A Helical Minibinder on a DUF1540 Domain Protein: Substitutions at the Interface

The target is a DUF1540 domain-containing protein from Clostridium senegalense, and the binder is a helical protein of 83 residues. Every structure described here is a computed model, and every effect on binding is a computational prediction, not a laboratory measurement.

Target sequence: MNGSLSCNAQNCLYNANGLCGASVIKVRGGNAESSAFTQCDSFAEKGLKNSLANMFNMNIQGEIKQAFTNTSIEMYPKIECDARNCVYNIGNVCSADYIQINGQTALSSTRTECSTFKK

Starting design of the binder: SEEEKKSILKFIKIMLRLEKFDRDSIEEAFEEIKKNKILDEEFAELLKKKLLKKLEENKNNTDELFKEMRKKFSYLYVKILNQ

Backbone model:
Amino acid sequence: MNGSLSCNAQNCLYNANGLCGASVIKVRGGNAESSAFTQCDSFAEKGLKNSLANMFNMNIQGEIKQAFTNTSIEMYPKIECDARNCVYNIGNVCSADYIQINGQTALSSTRTECSTFKK
Amino acid sequence: SEEEKKSILKFIKIMLRLEKFDRDSIEEAFEEIKKNKILDEEFAELLKKKLLKKLEENKNNTDELFKEMRKKFSYLYVKILNQ
């Protein structure tokens, strides 16, 4: 089951008005005990070269579906996560209904975090 | 930059003109890219490696991969053109 995702990492090439246009994201956390020790490993800085380098992970169908609605979230990635201490981690898949990724000023994965993380 | 934009768009046009997505076609396209200095050498090698890896991962579904590739490059072309 895939939940809705919002993300304020506006410098990420996948960020489209606070939504994520990646097909899959990988959240890294391992033994994280708080949101601060998690990160979106799929973060990639905006840029033409990065867009080419990451083209295979673009959710074009989701972007098209999302363009036709303002009332529902149709564009969201599959979320793989290794944060084993998170209550929402079931078999390295996120079970949360709503996921928030924070990284408003992030220029790298390490400056992002999953704020939905809950021990 | 405008120069980077033109280079990237030219690269995408070369990729969109491919008639098939196989190792020989990819190698030939990247030799043209190298000879005409369309992209810097390091970045071109990165892209070539990613494309060949995608081809290897999909060697039993090359026709579907070709369709996917044309869709993604066409999408990127329009998106970059409108920036």

The starting design sets three of its helices, the first, third and fourth, against a mostly helical stretch of the target running from Leu48 to Ile64. Much of this surface is greasy: Leu48, Leu52, Ala53, Met55, Phe56, Met58 and Ile60. Two charged target residues, Lys49 and Glu63, interrupt it. On the binder's first helix, Glu4, Ile8, Phe11 and Ile12 cover Leu48 and Leu52. Asp40, in a loop, forms a salt bridge with Lys49. On the third helix, Phe43 and Leu47 rest on Leu52, while Lys50, Leu51 and Lys54 reach Ala53 and Phe56. On the fourth, Lys72 lies against Met55, Phe56 and Ile60 and hydrogen-bonds to the backbone of Met58, Tyr75 hydrogen-bonds to Glu63, and Phe73, Leu76 and Ile80 add nonpolar contacts. This design is the first current lead.

The first trial combines glutamate 4 to isoleucine, lysine 5 to tyrosine and phenylalanine 43 to tryptophan. Predicted binding is far worse than that of the current lead, which stays in place. In the lead, Glu4 touches the target's Leu48, Lys5 only grazes it, and Phe43 covers Lys49 and Leu52. The model of the variant is too uncertain to show what replaces these contacts. Tryptophan's extra bulk may be hard to fit at 43, but the three changes cannot be separated.

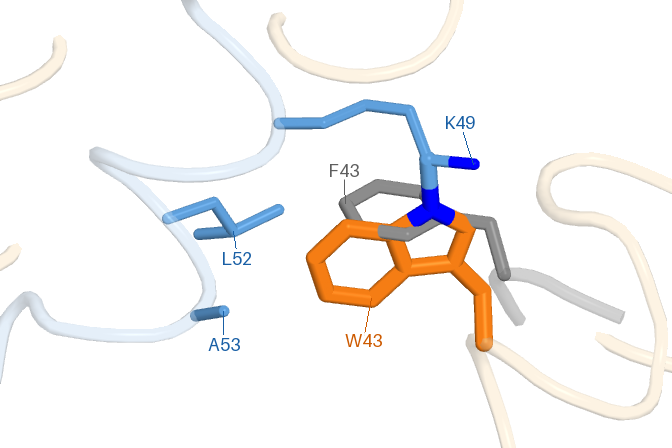
Phenylalanine 43 to tryptophan in the binder, with the old side chain in gray, the new one in orange and the target's Lys49, Leu52 and Ala53 in blue. The close-ups each come from a single predicted structure, whose polar contacts are dashed; some don't hold up in repeat predictions, and the text doesn't count them.

The next trial pairs lysine 72 to phenylalanine with tyrosine 75 to asparagine, both on the fourth helix. The predicted effect on binding is strongly unfavorable, and the lead is kept. Lys72 had joined packing on the target's Met55, Phe56 and Ile60 to a hydrogen bond with the Met58 backbone; Tyr75 had packed on Ile60 and Glu63 and hydrogen-bonded to Glu63. No reliable placement exists for the new residues. One plausible reason is that phenylalanine's side chain cannot form the hydrogen bond that lysine's did.

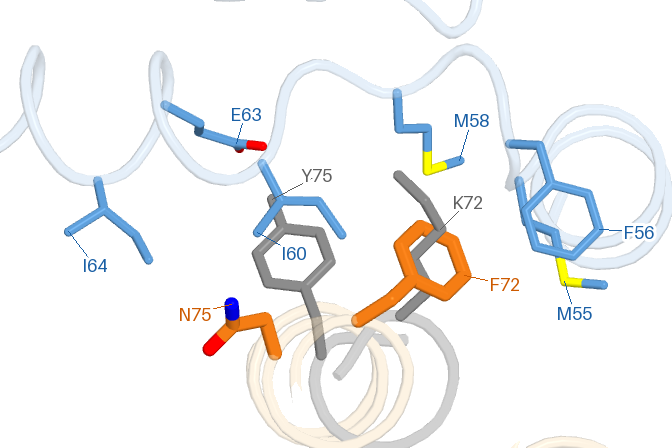
Lysine 72 to phenylalanine and tyrosine 75 to asparagine in the binder, near the target's Met55, Phe56, Met58, Ile60, Glu63 and Ile64.

Another trial joins lysine 5 to tryptophan with leucine 76 to phenylalanine. The pair is predicted to weaken binding to the target by a large margin, so neither change is carried forward. Leu76 had sat on the target's Met55 and Met58, while Lys5 hardly met Leu48. The variant's interface cannot be read with confidence. Both new side chains are large aromatics, and crowding is a possible cause, though not one the model can confirm.

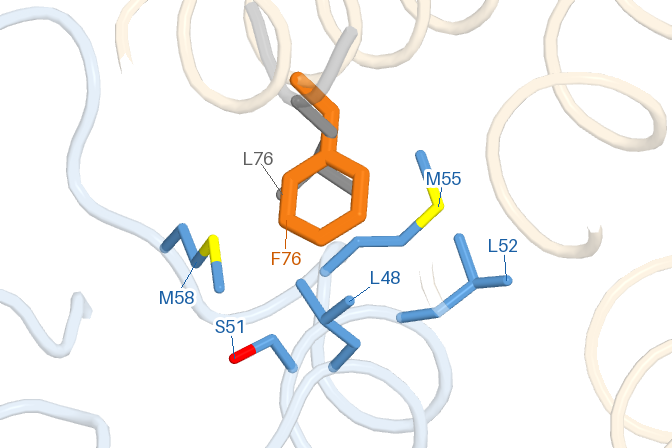
Leucine 76 to phenylalanine in the binder, beside the target's Leu48, Ser51, Leu52, Met55 and Met58.

Here isoleucine 8 to tryptophan is examined together with phenylalanine 43 to tryptophan. Predicted binding is greatly diminished by the pair, and the lead does not change. Ile8 had packed on the target's Leu48 and Leu52, and Phe43 on Lys49 and Leu52, so both positions meet at Leu52. The modelled variant gives no dependable view of either tryptophan. Added bulk on both sides of one leucine may be too much.

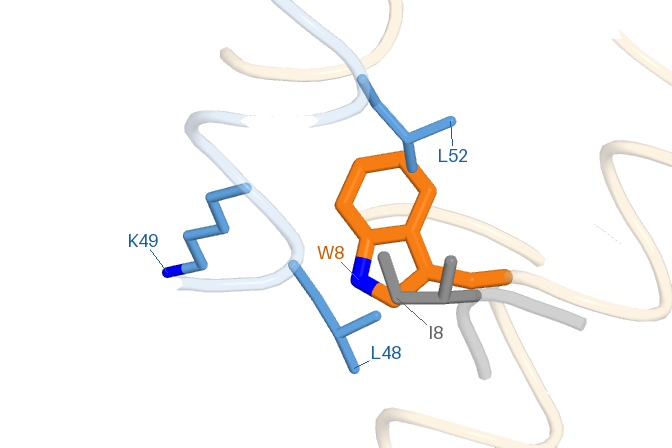
Isoleucine 8 to tryptophan in the binder, near the target's Leu48, Lys49 and Leu52.

The following trial makes phenylalanine 43 to alanine and tyrosine 75 to glutamine. The short version is much worse predicted binding, and both are set aside. Phe43 had covered the target's Lys49 and Leu52; Tyr75 had packed on Ile60 and Glu63 and hydrogen-bonded to Glu63. The new contacts are unresolved. Both substitutions remove an aromatic ring, and the loss of nonpolar surface probably contributes.

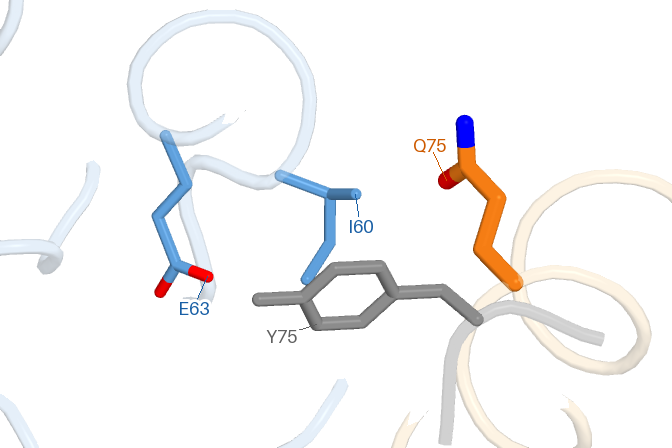
Tyrosine 75 to glutamine in the binder, facing the target's Ile60 and Glu63.

Glutamate 4 to aspartate, leucine 47 to alanine and lysine 72 to tyrosine are then tried together. Predicted affinity for this variant goes down sharply, and the lead remains. Before the change, Glu4 touched the target's Leu48, Leu47 packed on Leu52, and Lys72 bridged Met55, Phe56 and Ile60 while hydrogen-bonding to the Met58 backbone. Where the replacements settle is unclear. Alanine offers less nonpolar surface than leucine, which may be part of the cost, but none of the three is isolated.

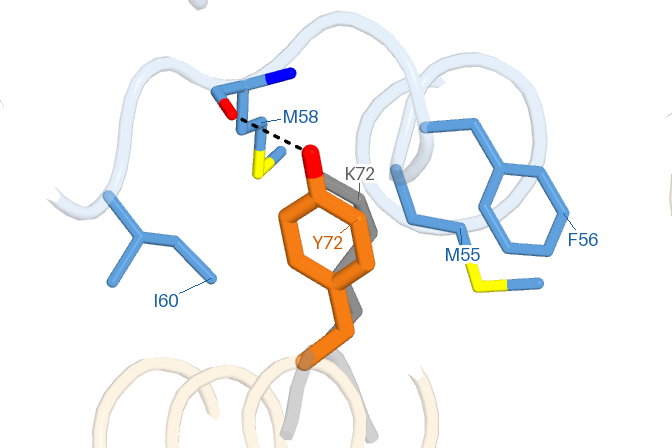
Lysine 72 to tyrosine in the binder, among the target's Met55, Phe56, Met58 and Ile60.

The next variant carries phenylalanine 43 to valine, phenylalanine 73 to leucine and leucine 76 to alanine. Its binding is predicted to be far worse than that of the current lead, which is retained. Phe43 had covered the target's Lys49 and Leu52, Phe73 had touched Met55, and Leu76 had rested on Met55 and Met58. The replacements have no trustworthy position in the model. All three are smaller, so a thinner nonpolar contact is a reasonable guess.

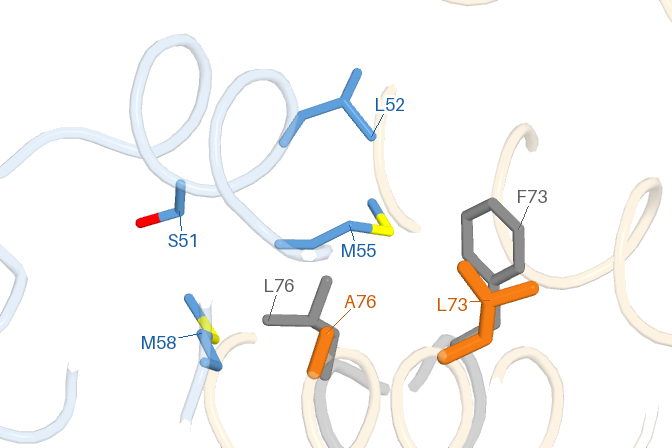
Leucine 76 to alanine and phenylalanine 73 to leucine in the binder, by the target's Ser51, Leu52, Met55 and Met58.

Lysine 72 to arginine is now tried alone. Its predicted effect on binding is favorable, and arginine 72 enters the current lead. The side chain still packs on the target's Met55, Phe56 and Ile60 and still hydrogen-bonds to the Met58 backbone, but it adds a hydrogen bond to the backbone of Met55. Nearby, the binder's Leu76 gains contact with Leu52. Arginine keeps lysine's positive charge and has more hydrogen-bonding groups, which likely explains the gain.

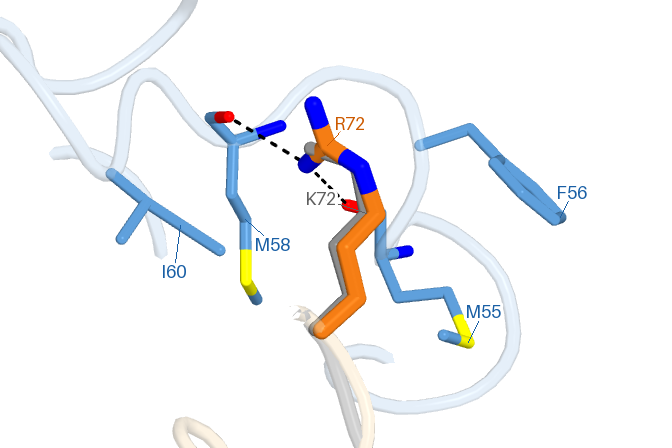
Lysine 72 to arginine in the binder, with the target's Met55, Phe56, Met58 and Ile60.

On this new lead, a trial combines glutamate 4 to arginine, isoleucine 12 to leucine and aspartate 40 to glycine. Together they are predicted to weaken binding greatly, and the lead is unchanged. Arg4 moves from the target's Leu48 to Lys49, Leu12 only skims Leu52 where isoleucine had packed, and Gly40 loses the salt bridge with Lys49. A likely factor is charge: the trial removes a negative partner for Lys49 and places a positive side chain against it.

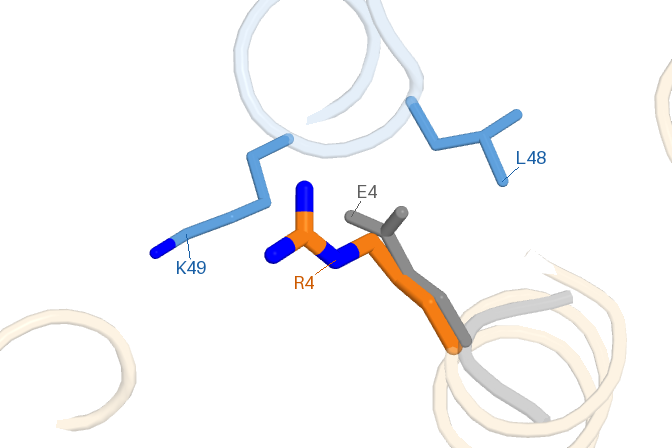
Glutamate 4 to arginine in the binder, next to the target's Leu48 and Lys49.

Phenylalanine 43 to tryptophan returns, this time with lysine 54 to phenylalanine. Predicted binding is strongly diminished by the pair, so the lead stands. Trp43 keeps its contact with the target's Lys49 but exchanges Leu52 for Ala53. Phe54 packs on Phe56 as lysine did, and Glu4 loses Leu48. These modest shifts do not account for so large a drop.

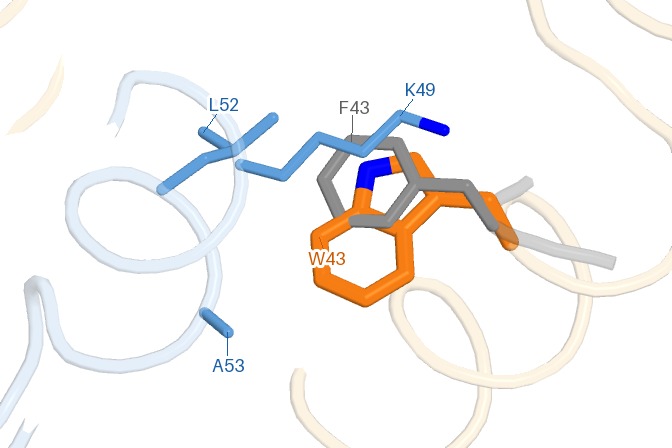
Phenylalanine 43 to tryptophan in the binder, near the target's Lys49, Leu52 and Ala53.

The next trial brings phenylalanine 43 to tyrosine, lysine 50 to arginine and phenylalanine 73 to leucine. Predicted affinity goes up, and all three join arginine 72 in the current lead. Tyr43 still packs on the target's Lys49 and Leu52 and now hydrogen-bonds to the Lys49 backbone. Arg50 trades packing on Ala53 for a hydrogen bond to its backbone, and Leu73 keeps its contact with Met55. Elsewhere, Glu4 shifts from Leu48 to Lys49, Leu47 reaches Ala53, and Leu65 reaches Phe56. The new polar contacts plausibly help, though credit belongs to the set.

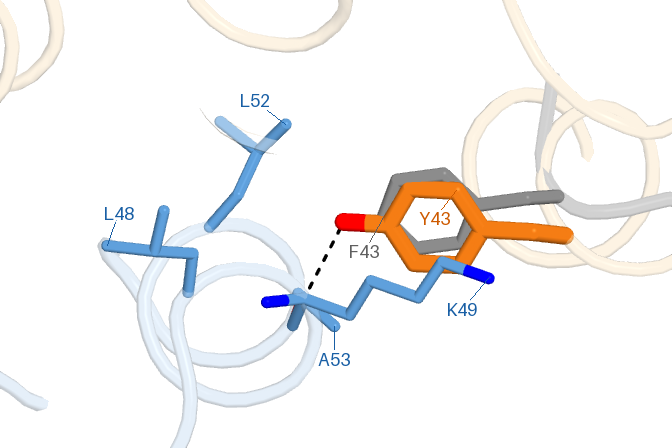
Phenylalanine 43 to tyrosine in the binder, with the target's Leu48, Lys49, Leu52 and Ala53.

Arginine 72 back to lysine is examined alongside lysine 79 to leucine. The short version is much worse predicted binding, and the lead keeps both original residues. Lys72 hydrogen-bonds to the backbone of the target's Met55, Phe56 and Met58 but no longer packs on Phe56. Leu79 gives up a salt bridge with Glu63, and Ile8 moves from Leu52 to Leu48 and Lys49. Losing that charge pair may matter, but the trial does not separate it from the change at 72.

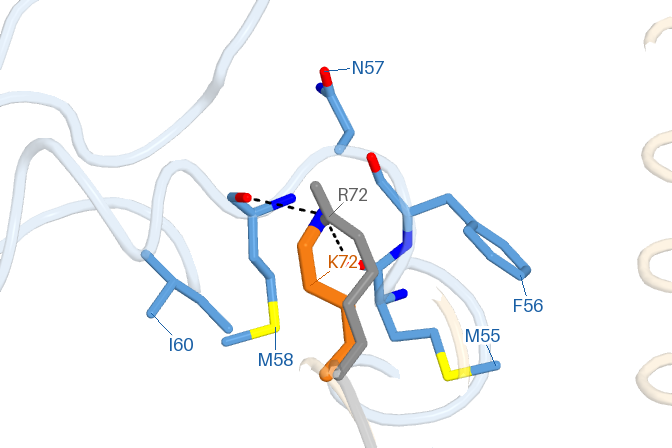
Arginine 72 to lysine in the binder, around the target's Met55, Phe56, Asn57, Met58 and Ile60.

A further trial gathers leucine 47 to tyrosine, tyrosine 75 to asparagine and lysine 79 to arginine. Predicted binding is far worse than that of the current lead, which carries on. Tyr47 still packs on the target's Leu52 and Ala53, and Arg79 preserves the salt bridge with Glu63. Asn75 keeps Ile60 but loses Met58 and the hydrogen bond to Glu63. Leu76 also loses Met58, and Glu4 swaps Lys49 for Leu48. The clearest losses surround position 75, where asparagine is smaller and lacks a ring, but they remain only a possible cause.

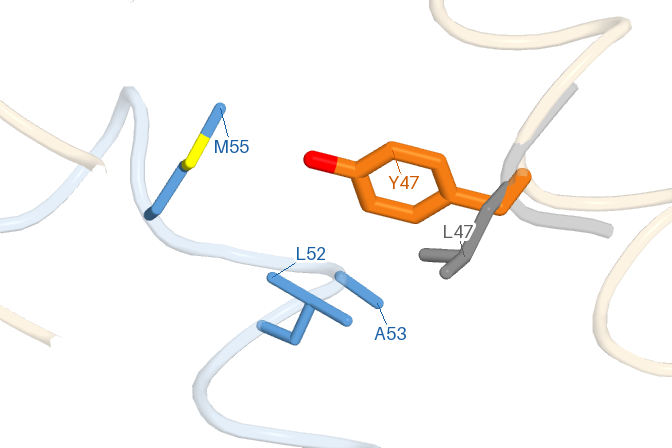
Leucine 47 to tyrosine in the binder, near the target's Leu52, Ala53 and Met55.

Aspartate 40 to lysine is next tested with leucine 47 to alanine. The predicted effect on binding is strongly unfavorable, and neither is kept. Asp40 had paired with the target's Lys49, and Leu47 had packed on Leu52 and Ala53. The variant's own contacts cannot be made out. Lysine 40 would put like charges near each other, a plausible source of trouble.

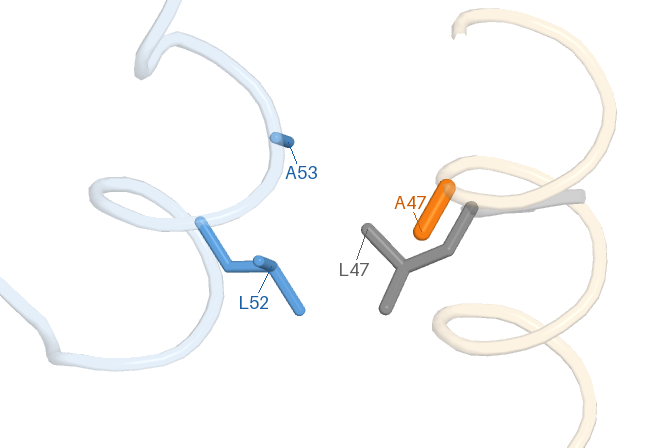
Leucine 47 to alanine in the binder, over the target's Leu52 and Ala53.

Phenylalanine 11 to leucine is a single substitution on the first helix. It is predicted to weaken binding, less severely than the pair just described, and phenylalanine 11 stays. Leu11 still packs on the target's Leu52, but Tyr43 loses that same residue. Glu4 shifts from Lys49 to Leu48, while Arg50 gains packing on Ala53 and Tyr75 on Ile64. Leucine lacks phenylalanine's aromatic ring, which may leave Leu52 less well covered.

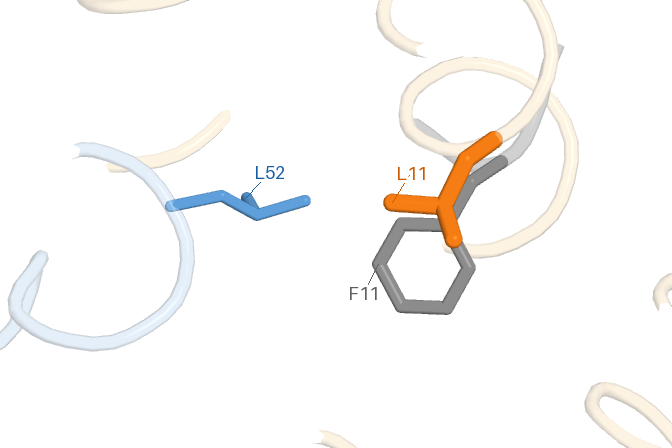
Phenylalanine 11 to leucine in the binder, against the target's Leu52.

Lysine 79 to methionine, also made alone, is examined next. Binding to the target is predicted to be diminished by it, and the lead keeps lysine. Met79 has no steady contact, whereas Lys79 had formed a salt bridge with the target's Glu63. Ile8 shifts from Leu52 to Leu48 and Lys49, and Arg50 gains packing on Ala53. Methionine is uncharged and cannot replace the ion pair, the likeliest reason for the loss.

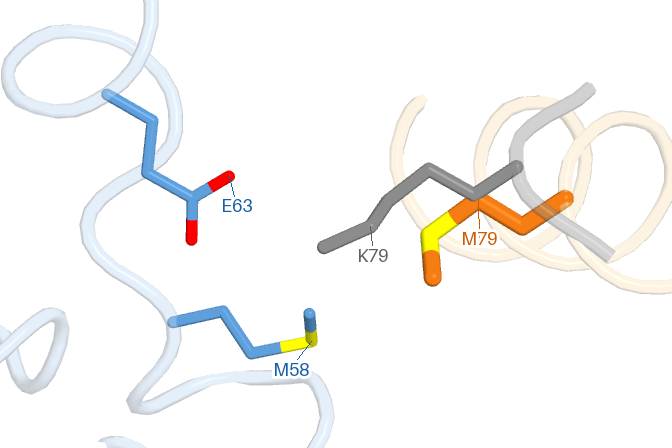
Lysine 79 to methionine in the binder, close to the target's Met58 and Glu63.

Leucine 51 to phenylalanine is paired with isoleucine 80 to alanine. Predicted binding is better than that of the running best, and both changes enter the current lead. Phe51 packs on the target's Met55 and Phe56, which leucine had only brushed, and Ala80 still touches Leu48. Ile8 trades Leu52 for Leu48 and Lys49, Arg50 gains packing on Ala53, and Leu65 and Glu68 lose Phe56. The larger aromatic side chain at 51 probably helps, but the pair was not split.

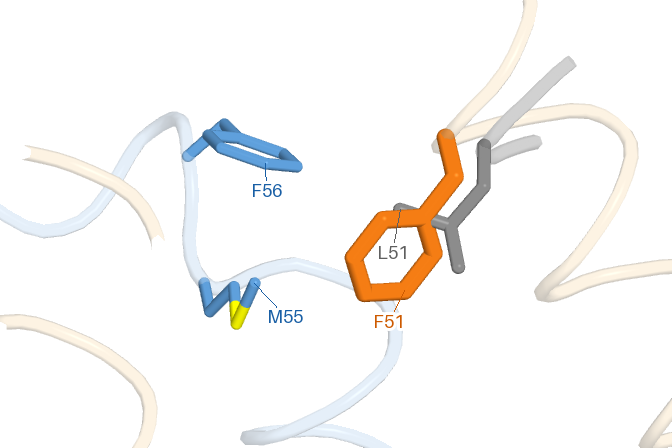
Leucine 51 to phenylalanine in the binder, beside the target's Met55 and Phe56.

The best design overall is this last lead. It differs from the start by tyrosine 43, arginine 50, phenylalanine 51, arginine 72, leucine 73 and alanine 80, and its predicted binding is far better than that of the starting design.

Final design of the binder: SEEEKKSILKFIKIMLRLEKFDRDSIEEAFEEIKKNKILDEEYAELLKKRFLKKLEENKNNTDELFKEMRKRLSYLYVKALNQ

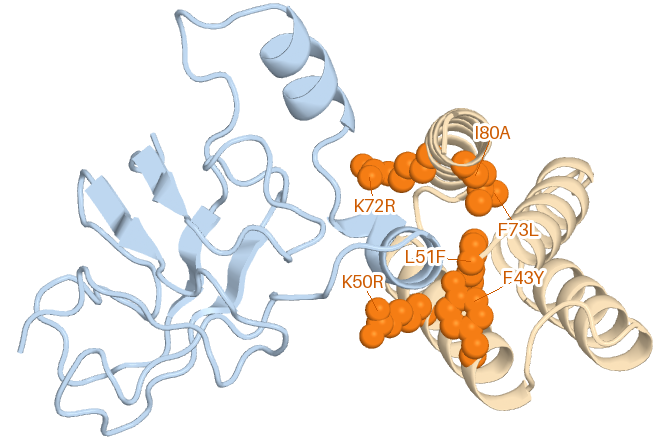
The whole final complex, with the target in pale blue, the binder in pale orange and the side chains that differ from the start as orange spheres.

What this target wants, as far as the predictions show, is a nonpolar face with polar groups placed at particular points. The best-supported lesson is at position 72, where arginine alone improves on lysine: a long, positive side chain can pack on Met55, Phe56 and Ile60 while hydrogen-bonding to the target's backbone. Phenylalanine and tyrosine there appear only in losing combinations. Single substitutions also favor phenylalanine over leucine at 11, against Leu52, and lysine over methionine at 79, near Glu63, although the salt bridge from 79 is not among the final design's confident contacts.

Other lessons are less certain because changes came together. Position 43 seems to suit tyrosine, which covers Lys49 and hydrogen-bonds to its backbone; tryptophan, alanine and valine all occur in variants that fared far worse. Arginine 50 and phenylalanine 51 belong to winning sets and reach Ala53, Asn54, Met55 and Phe56. Leucine at 47 and 76 and tyrosine at 75 are prudent to keep, since every variant altering them lost ground. An acidic residue at 40 suits Lys49, and positive charge there or at 4 is best avoided. Leucine 73 and alanine 80 show that some nonpolar positions can accept a smaller side chain, at least in the company of the other changes. Overall, the predictions favor filling the greasy surface without overcrowding it, and matching Lys49 and Glu63 with opposite charge or a hydrogen bond.